# Replacements in a nanobody modelled against a Vibrio HipA subdomain protein

The target is a HipA N-terminal subdomain 1 domain-containing protein from Vibrio, possibly one domain of it: MSQHRFQSQNNQLHVLCGWDRPLQGFFLVIDRDGTFESTPIYSNLYEDTPHPKTFDGFAVVLARFGIDMPSGLLEALASDKALNTGNSINRWT

The starting binder is a 121-residue nanobody (VHH): QVQLVESGGGLVQAGGSLRLSCAASGFTSSYLIVYWYRQAPGKEREWVAAIDLSSGITRYADSVKGRFTISRDNAKNTVYLQMNSLKPEDTAVYYCNVREYSFDNEVEEYWGQGTQVTVSA

Modelled complex:
């Protein structure tokens, strides 16, 4: 799967999202301490349609948590889907 | 050492039931998501059920909702797939898949070897 990691602008929330090639859908996880070793505050599995084919719904989720997406993230996610990207890791500042 | 062992496959008549097991060991993180996938001959692999082992939240593909139930036994580090009201269309190799989330690391993905389920008319 492709993986994009970034923090909220106040550095209190950690985001992991990407294109999941085996599932052919996007994912989003939000964690408070960034360890991902406990129940996250949000997971795409909280949704009735947990592997959407577009990122638009997750962009709404990020906005509800007050999290700004890094510049270029949406373009990278669209490229990941279009190329059916396998394993990759991106960290955004 | 991470190990995944599926079991519980077999031959069953339509309308019957099977319970698959995925025994998982050697993980260092407590945040794991377990999927069951299946692959029929000549078809692409598809997910059928998911469980988040930290929250206990479960999700199902539309084709199996109401018939399949994913569950866990944390004491045995085992995830189950209870398959009821089986149809010939459920015939496939069933795979356990584990996604391990960890601090500062990639999400790691592990696959079992698969267990055959055959549903006869």
């Amino acid at each position: 799967m492709s993986q994009h990691r970034f923090q909220s602008q106040n550095n209190q929330l950690h985001v992991l999202c990407g294109w999941d090639r085996p599932l052919q859908g996007f994912f989003l996880v939000i964690d408070r301490d960034g360890t991902f070793e406990s129940t996250p505050i949000y997971s795409n599995l909280y949704e009735d349609t947990p592997h959407p084919k577009t990122f638009d719904g997750f962009a709404v989720v990020l906005a509800r948590f007050g999290i700004d997406m890094p510049s270029g993230l949406l373009e990278a996610l669209a490229s990941d889907k279009a190329l059916n990207t396998g394993n990759s890791i991106n960290r955004w500042t | 050492q991470v190990q995944l062992v599926e079991s519980g496959g077999g031959l069953v008549q339509a309308g019957g039931s099977l319970r698959l097991s995925c025994a998982a060991s050697g993980f260092t993180s407590s945040y794991l998501i377990v999927y069951w996938y299946r692959q029929a001959p000549g078809k692409e692999r598809e997910w059928v059920a998911a469980i988040d082992l930290s929250s206990g939240i479960t999700r199902y593909a539309d084709s199996v909702k109401g018939r399949f139930t994913i569950s866990r036994d944390n004491a045995k580090n085992t995830v189950y797939l209870q398959m009821n009201s089986l149809k010939p269309e459920d015939t496939a190799v069933y795979y356990c898949n584990v996604r391990e989330y960890s601090f500062d690391n990639e999400v790691e993905e592990y696959w079992g070897q698969g267990t055959q389920v055959t549903v006869s008319a």

Numbering is sequential along each chain. All structures and binding effects described here are computed, not measured.

The site on the target spans strands (including R5, L16 and V29), a loop from G34 to P40, and the helical P22, L23, L45 and Y46, with D20 and H51 in nearby loops. The binder's CDR3 lies mainly against the strands, CDR1 and CDR2 reach the loop and L45, and the framework covers P22 and L23. Each mutant is made from, and compared with, the best design so far, called the working design.

## Y35Q, A50V and S102H

The binder's Y35 packs against the target's L23 and H51 and hydrogen-bonds to H51. A50 grazes the target's L45, and S102 its R5 and T35. Predicted affinity falls. Although V50 settles against L45 and H102 keeps light contacts, Q35 loses H51, as does the binder's W47. That loss may be responsible, but the replacements cannot be separated.

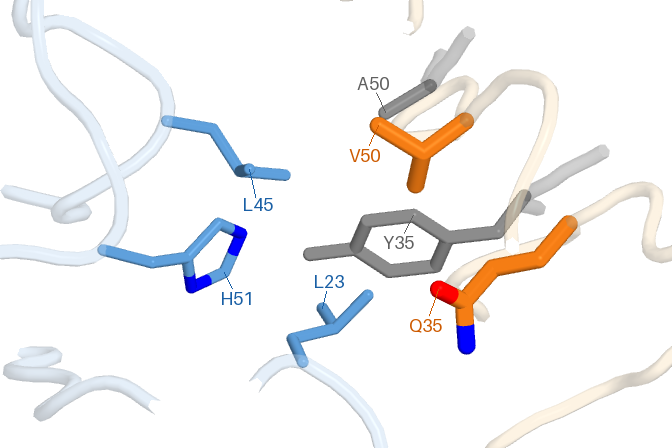
Y35Q and A50V near the target's L23, L45 and H51, with old side chains gray, new ones orange and target residues blue. Only one of the repeated predictions is pictured each time, with dashes for its possible hydrogen bonds; the discussion ignores those that don't recur across predictions.

## S54M

In CDR2, S54 rests on the target's T39 and hydrogen-bonds to it through the backbone. The modelled interface improves, and M54 is carried forward. Methionine gives up that bond but lies along the target's E37, S38 and T39. Its long, flexible side chain probably covers enough loop surface to compensate.

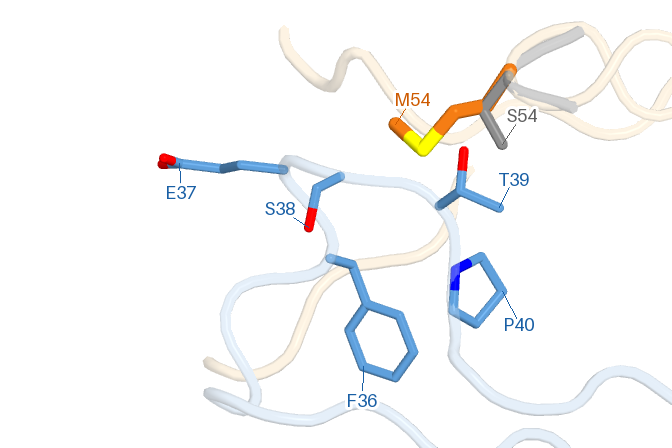
S54M beside the target's loop from F36 to P40.

## D52T, S102F and D104A

The binder's D52 and D104 only brush the target's L45 and R91 respectively, while S102 makes a backbone hydrogen bond to its R5. Predicted affinity falls sharply, and no reliable complex emerges. These sparse contacts do not explain so large an effect.

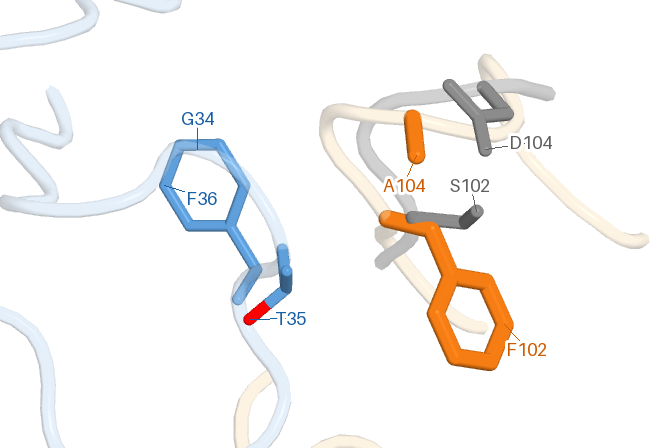
S102F and D104A with the target's G34, T35 and F36.

## S30R, Y101F and N105S

S30 lightly touches the target's F36 and E37, Y101 packs on its L16 and F36, and N105 bonds through the backbone to its R5. Together the replacements are expected to help, and all three enter the working design. The contacts stay the same, leaving the gain unexplained, though shedding a hydroxyl at 101 could suit its nonpolar surroundings.

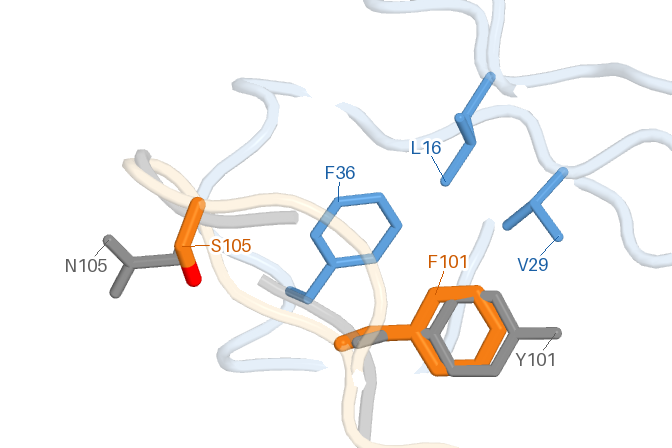
Y101F and N105S with the target's L16, V29 and F36.

## Y31I, I57P and R99I

Y31 sits against the target's F36 and P40, and I57 against its Y46. R99 touches the target's M1 and forms a salt bridge with its D20. The modelled interface deteriorates severely, leaving no dependable placement. The lost ring, the lost charge or proline's constraint on CDR2 could each contribute.

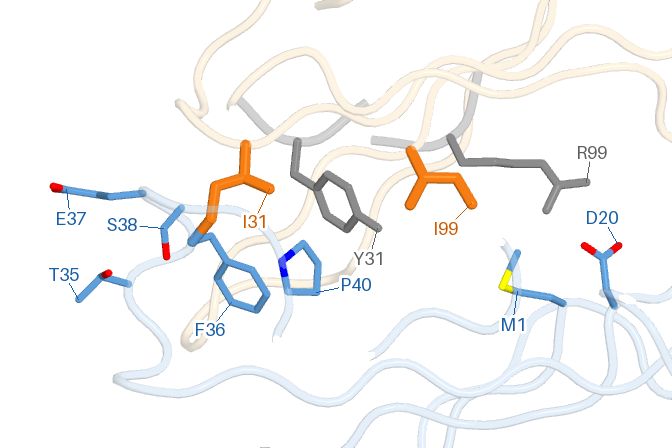
Y31I and R99I with target residues including M1, D20, F36 and P40.

## R30H

The binder's R30 only skims the target's F36 and E37. Histidine here is expected to hurt. H30 makes no lasting contact, which suggests that arginine's reach, or its charge near the acidic E37, has some value.

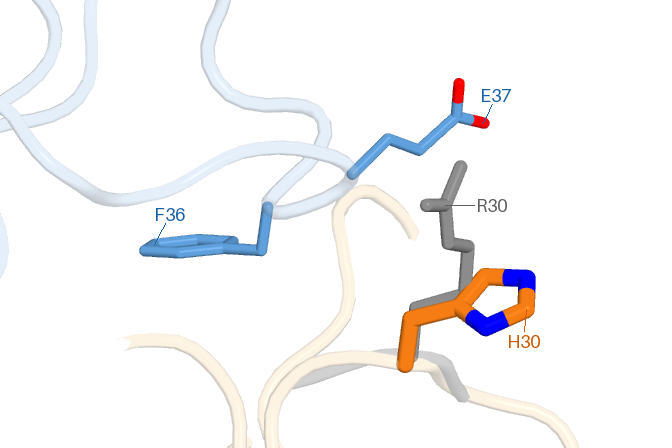
R30H next to the target's F36 and E37.

## Y35K

The binder's Y35 lies against the target's L23 and H51. With lysine in its place, predicted affinity drops steeply. K35 keeps L23 and gains a salt bridge to the target's D20, but abandons H51. The new charge pair apparently cannot make up for a ring that spans both residues.

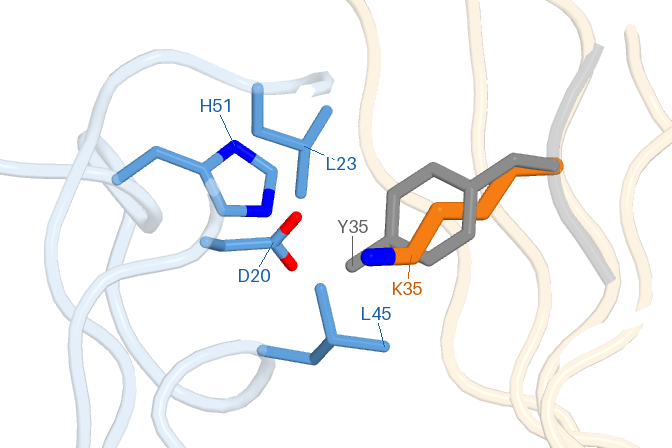
Y35K among the target's D20, L23, L45 and H51.

## S29G, L32A and F103W

Neither S29 nor L32 in CDR1 touches the target consistently, while F103 in CDR3 packs on its G34 and T35. Predicted affinity rises markedly, and this mutant becomes the working design.

W103 lies against the target's R5, F6, Q7, H14, V15 and F36, with backbone hydrogen bonds to its R5 and R91. G29 grazes the target and A32 stays clear, but the neighbouring Y31 gains packing on the target's V29, a backbone bond with F36 and a hydrogen bond to S43. Both the larger ring and a resettled CDR1 may contribute.

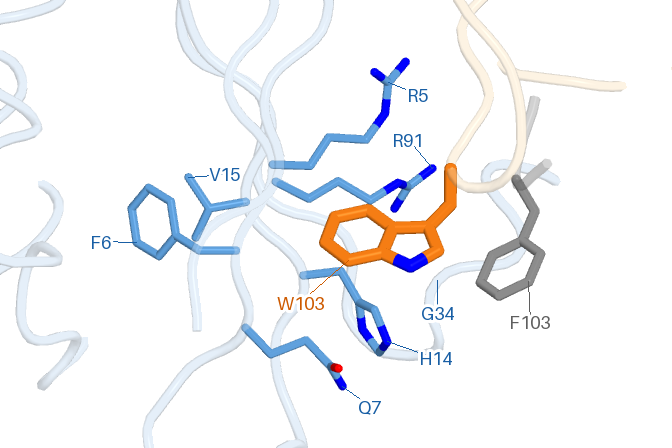
F103W with the target's R5, F6, Q7, H14, V15, G34 and R91.

## R30V, Y35F and D104S

R30 now packs on the target's F36, Y35 touches its L23 and hydrogen-bonds to its H51, and D104 brushes its R91. The combination is expected to hurt badly. V30 and S104 make only glancing contacts, and F35 retains L23 but loses H51. Tyrosine's hydroxyl therefore seems useful, although the weaker packing at 30 may share the blame.

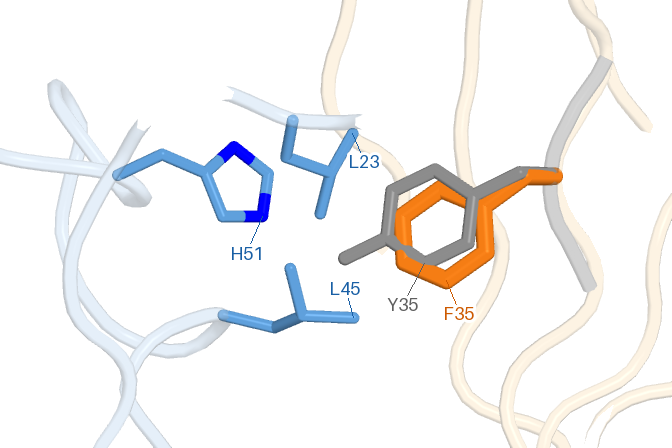
Y35F with the target's L23, L45 and H51.

## Y35N, R59E and F101W

Y35 holds the target's L23 and H51, and F101 packs among its L16, F27, V29 and F36. R59 hydrogen-bonds to the target's backbone at L45, Y46 and E47, pairs with D48 and rests on P50. The modelled interface deteriorates drastically, with no credible binding arrangement. Glutamate cannot donate arginine's bonds and would repel D48, but shortening 35 or crowding 101 could also be costly.

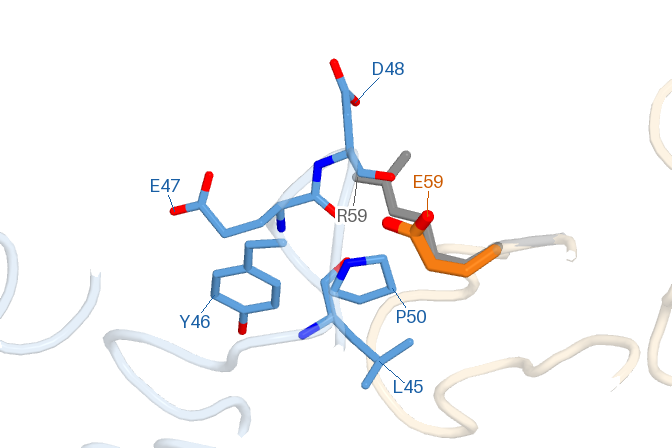
R59E, laid onto the earlier design's pose, with the target's L45 to D48 and P50.

## S102D

S102 engages the target's R5 through a backbone hydrogen bond. Predicted affinity is essentially unchanged, and serine stays. D102 keeps the same bond, as might be expected of a contact made by the main chain.

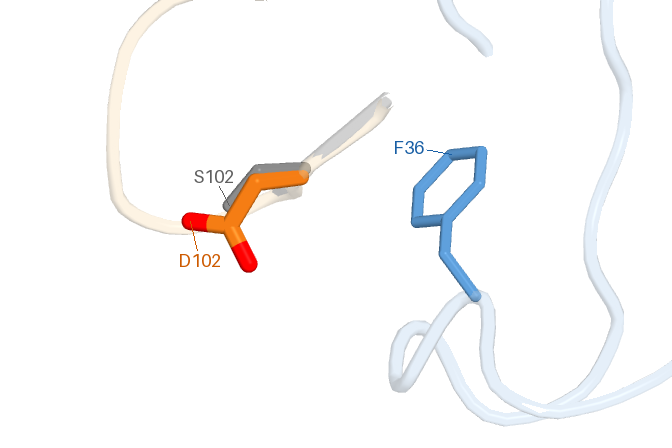
S102D near the target's F36.

## Y35I, D52N and R99F

Y35 contacts the target's L23 and H51, and D52 skims its S43, L45 and Y46. R99 packs on the target's M1 and L23 and pairs with its D20. Predicted affinity falls a long way, and the binder finds no convincing position. Nonpolar side chains can supply neither the H51 hydrogen bond nor the D20 salt bridge, a plausible but unisolated cause.

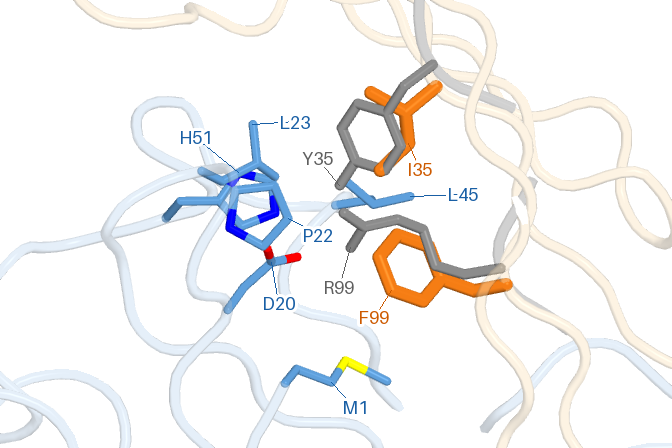
R99F and Y35I with target residues including M1, D20, L23 and H51.

## W103F

W103 spreads over the target's R5, F6, Q7, H14, V15 and F36. On returning to phenylalanine, the modelled interface deteriorates. F103 keeps the backbone bonds to the target's R5 and R91 and picks up its G34, but no longer reaches Q7 or V15. Tryptophan's broader ring thus probably supplies at least part of the earlier gain.

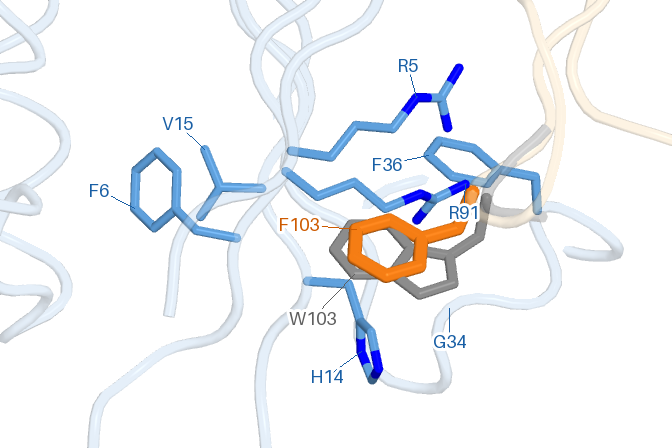
W103F with target residues including R5, F6, H14, V15 and F36.

## G29N, R30P and V107G

G29 grazes the target's F36 and E37, and R30 packs on F36. V107 covers the target's M1 and Q3, with a backbone bond to Q3. These replacements are expected to hurt greatly. N29 only brushes F36, P30 shifts to E37, and G107 loses both the packing and the bond. The binder's R59 also loses its salt bridge, so the damage may be spread widely.

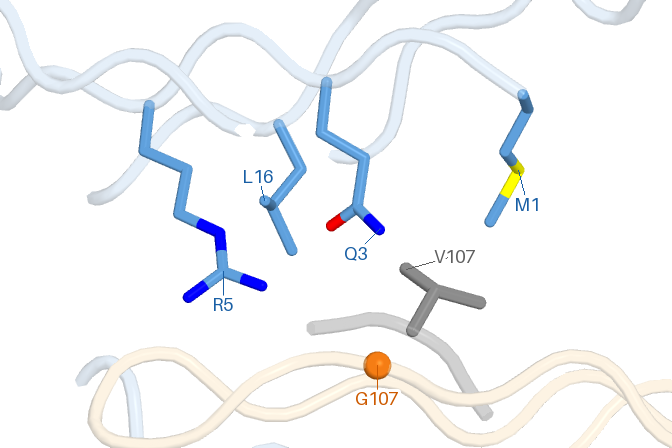
V107G with the target's M1, Q3, R5 and L16.

## A50V, R59Y and W103N

A50 skims the target's L45, R59 binds its stretch from L45 to P50, and W103 covers its strands around F6 and H14. Predicted affinity falls heavily. V50 packs on L45, and Y59 keeps backbone partners at L45 and E47 but loses Y46 and D48. N103 touches only the target's T35. Stripping these two broad sets of contacts probably outweighs a new salt bridge between the binder's R30 and the target's E37.

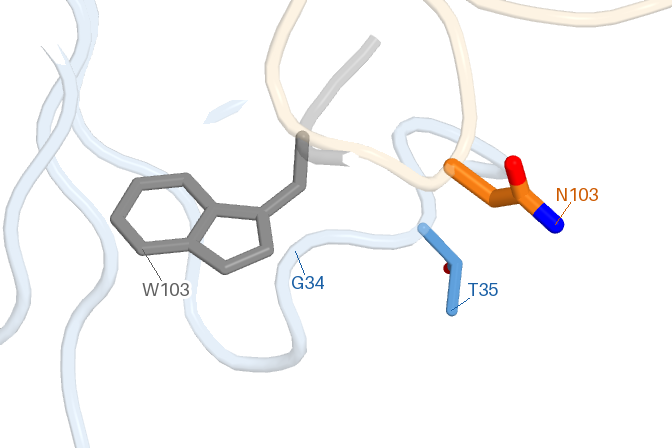
W103N near the target's G34 and T35, with the old binder laid onto the new pose.

## R30Y, Y31I and F101I

All three original residues pack on the target's F36. Y31 also reaches its V29, P40 and S43, and F101 its L16, F27 and V29. The modelled interface deteriorates profoundly, and no trustworthy complex results. Isoleucines may be too compact to cover this hydrophobic patch, though the effect of Y30 cannot be separated.

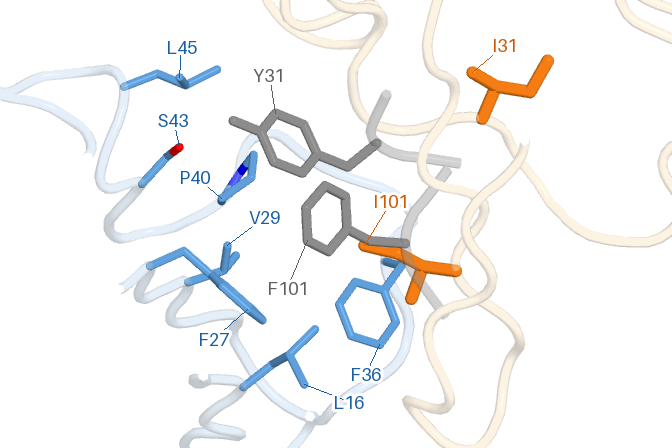
F101I and Y31I with target residues including L16, F27, V29, F36 and S43.

## E106G

E106 packs against the target's I89. Glycine is expected to make little difference, and glutamate is retained. G106 only brushes the target's Q3, L16 and I89, while nearby CDR3 contacts are both lost and gained, suggesting that the loop can adjust to the missing side chain.

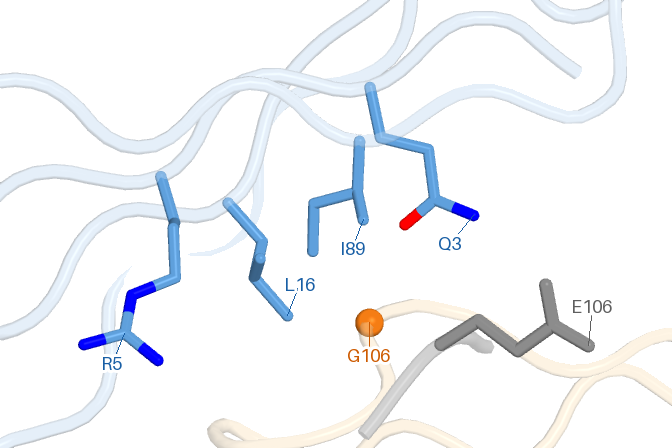
E106G with the target's Q3, R5, L16 and I89.

## The final design and what the target favors

The best design overall carries S29G, S30R, L32A, S54M, Y101F, F103W and N105S: QVQLVESGGGLVQAGGSLRLSCAASGFTGRYAIVYWYRQAPGKEREWVAAIDLMSGITRYADSVKGRFTISRDNAKNTVYLQMNSLKPEDTAVYYCNVREFSWDSEVEEYWGQGTQVTVSA

Its interface is modelled with confidence, and its predicted affinity is far above that of the starting binder.

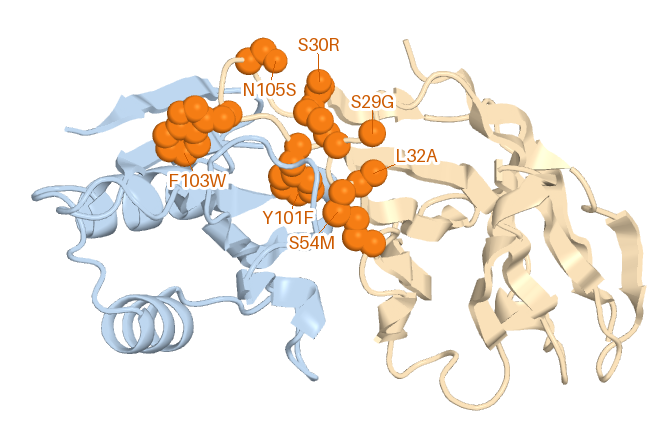
The final complex, with the target pale blue, the binder pale orange and side chains that differ from the start as orange spheres.

Single replacements give the clearest guidance. The predictions favor tryptophan at binder position 103 for the target's strand surface, tyrosine at 35 to span its L23 and H51, methionine over serine at 54 along its loop, and arginine over histidine at 30.

Combined replacements suggest, less directly, keeping Y31 and F101 on the target's hydrophobic patch around V29 and F36, R59 against its exposed backbone and D48, R99 opposite its D20, and V107 on its M1 and Q3. Position 102 tolerates aspartate and 106 tolerates glycine, with no predicted gain.

The predictions argue against shrinking the interface aromatics, removing or reversing the positive charges that face the target's aspartates, and trading the tyrosine that reaches H51 for a new salt bridge.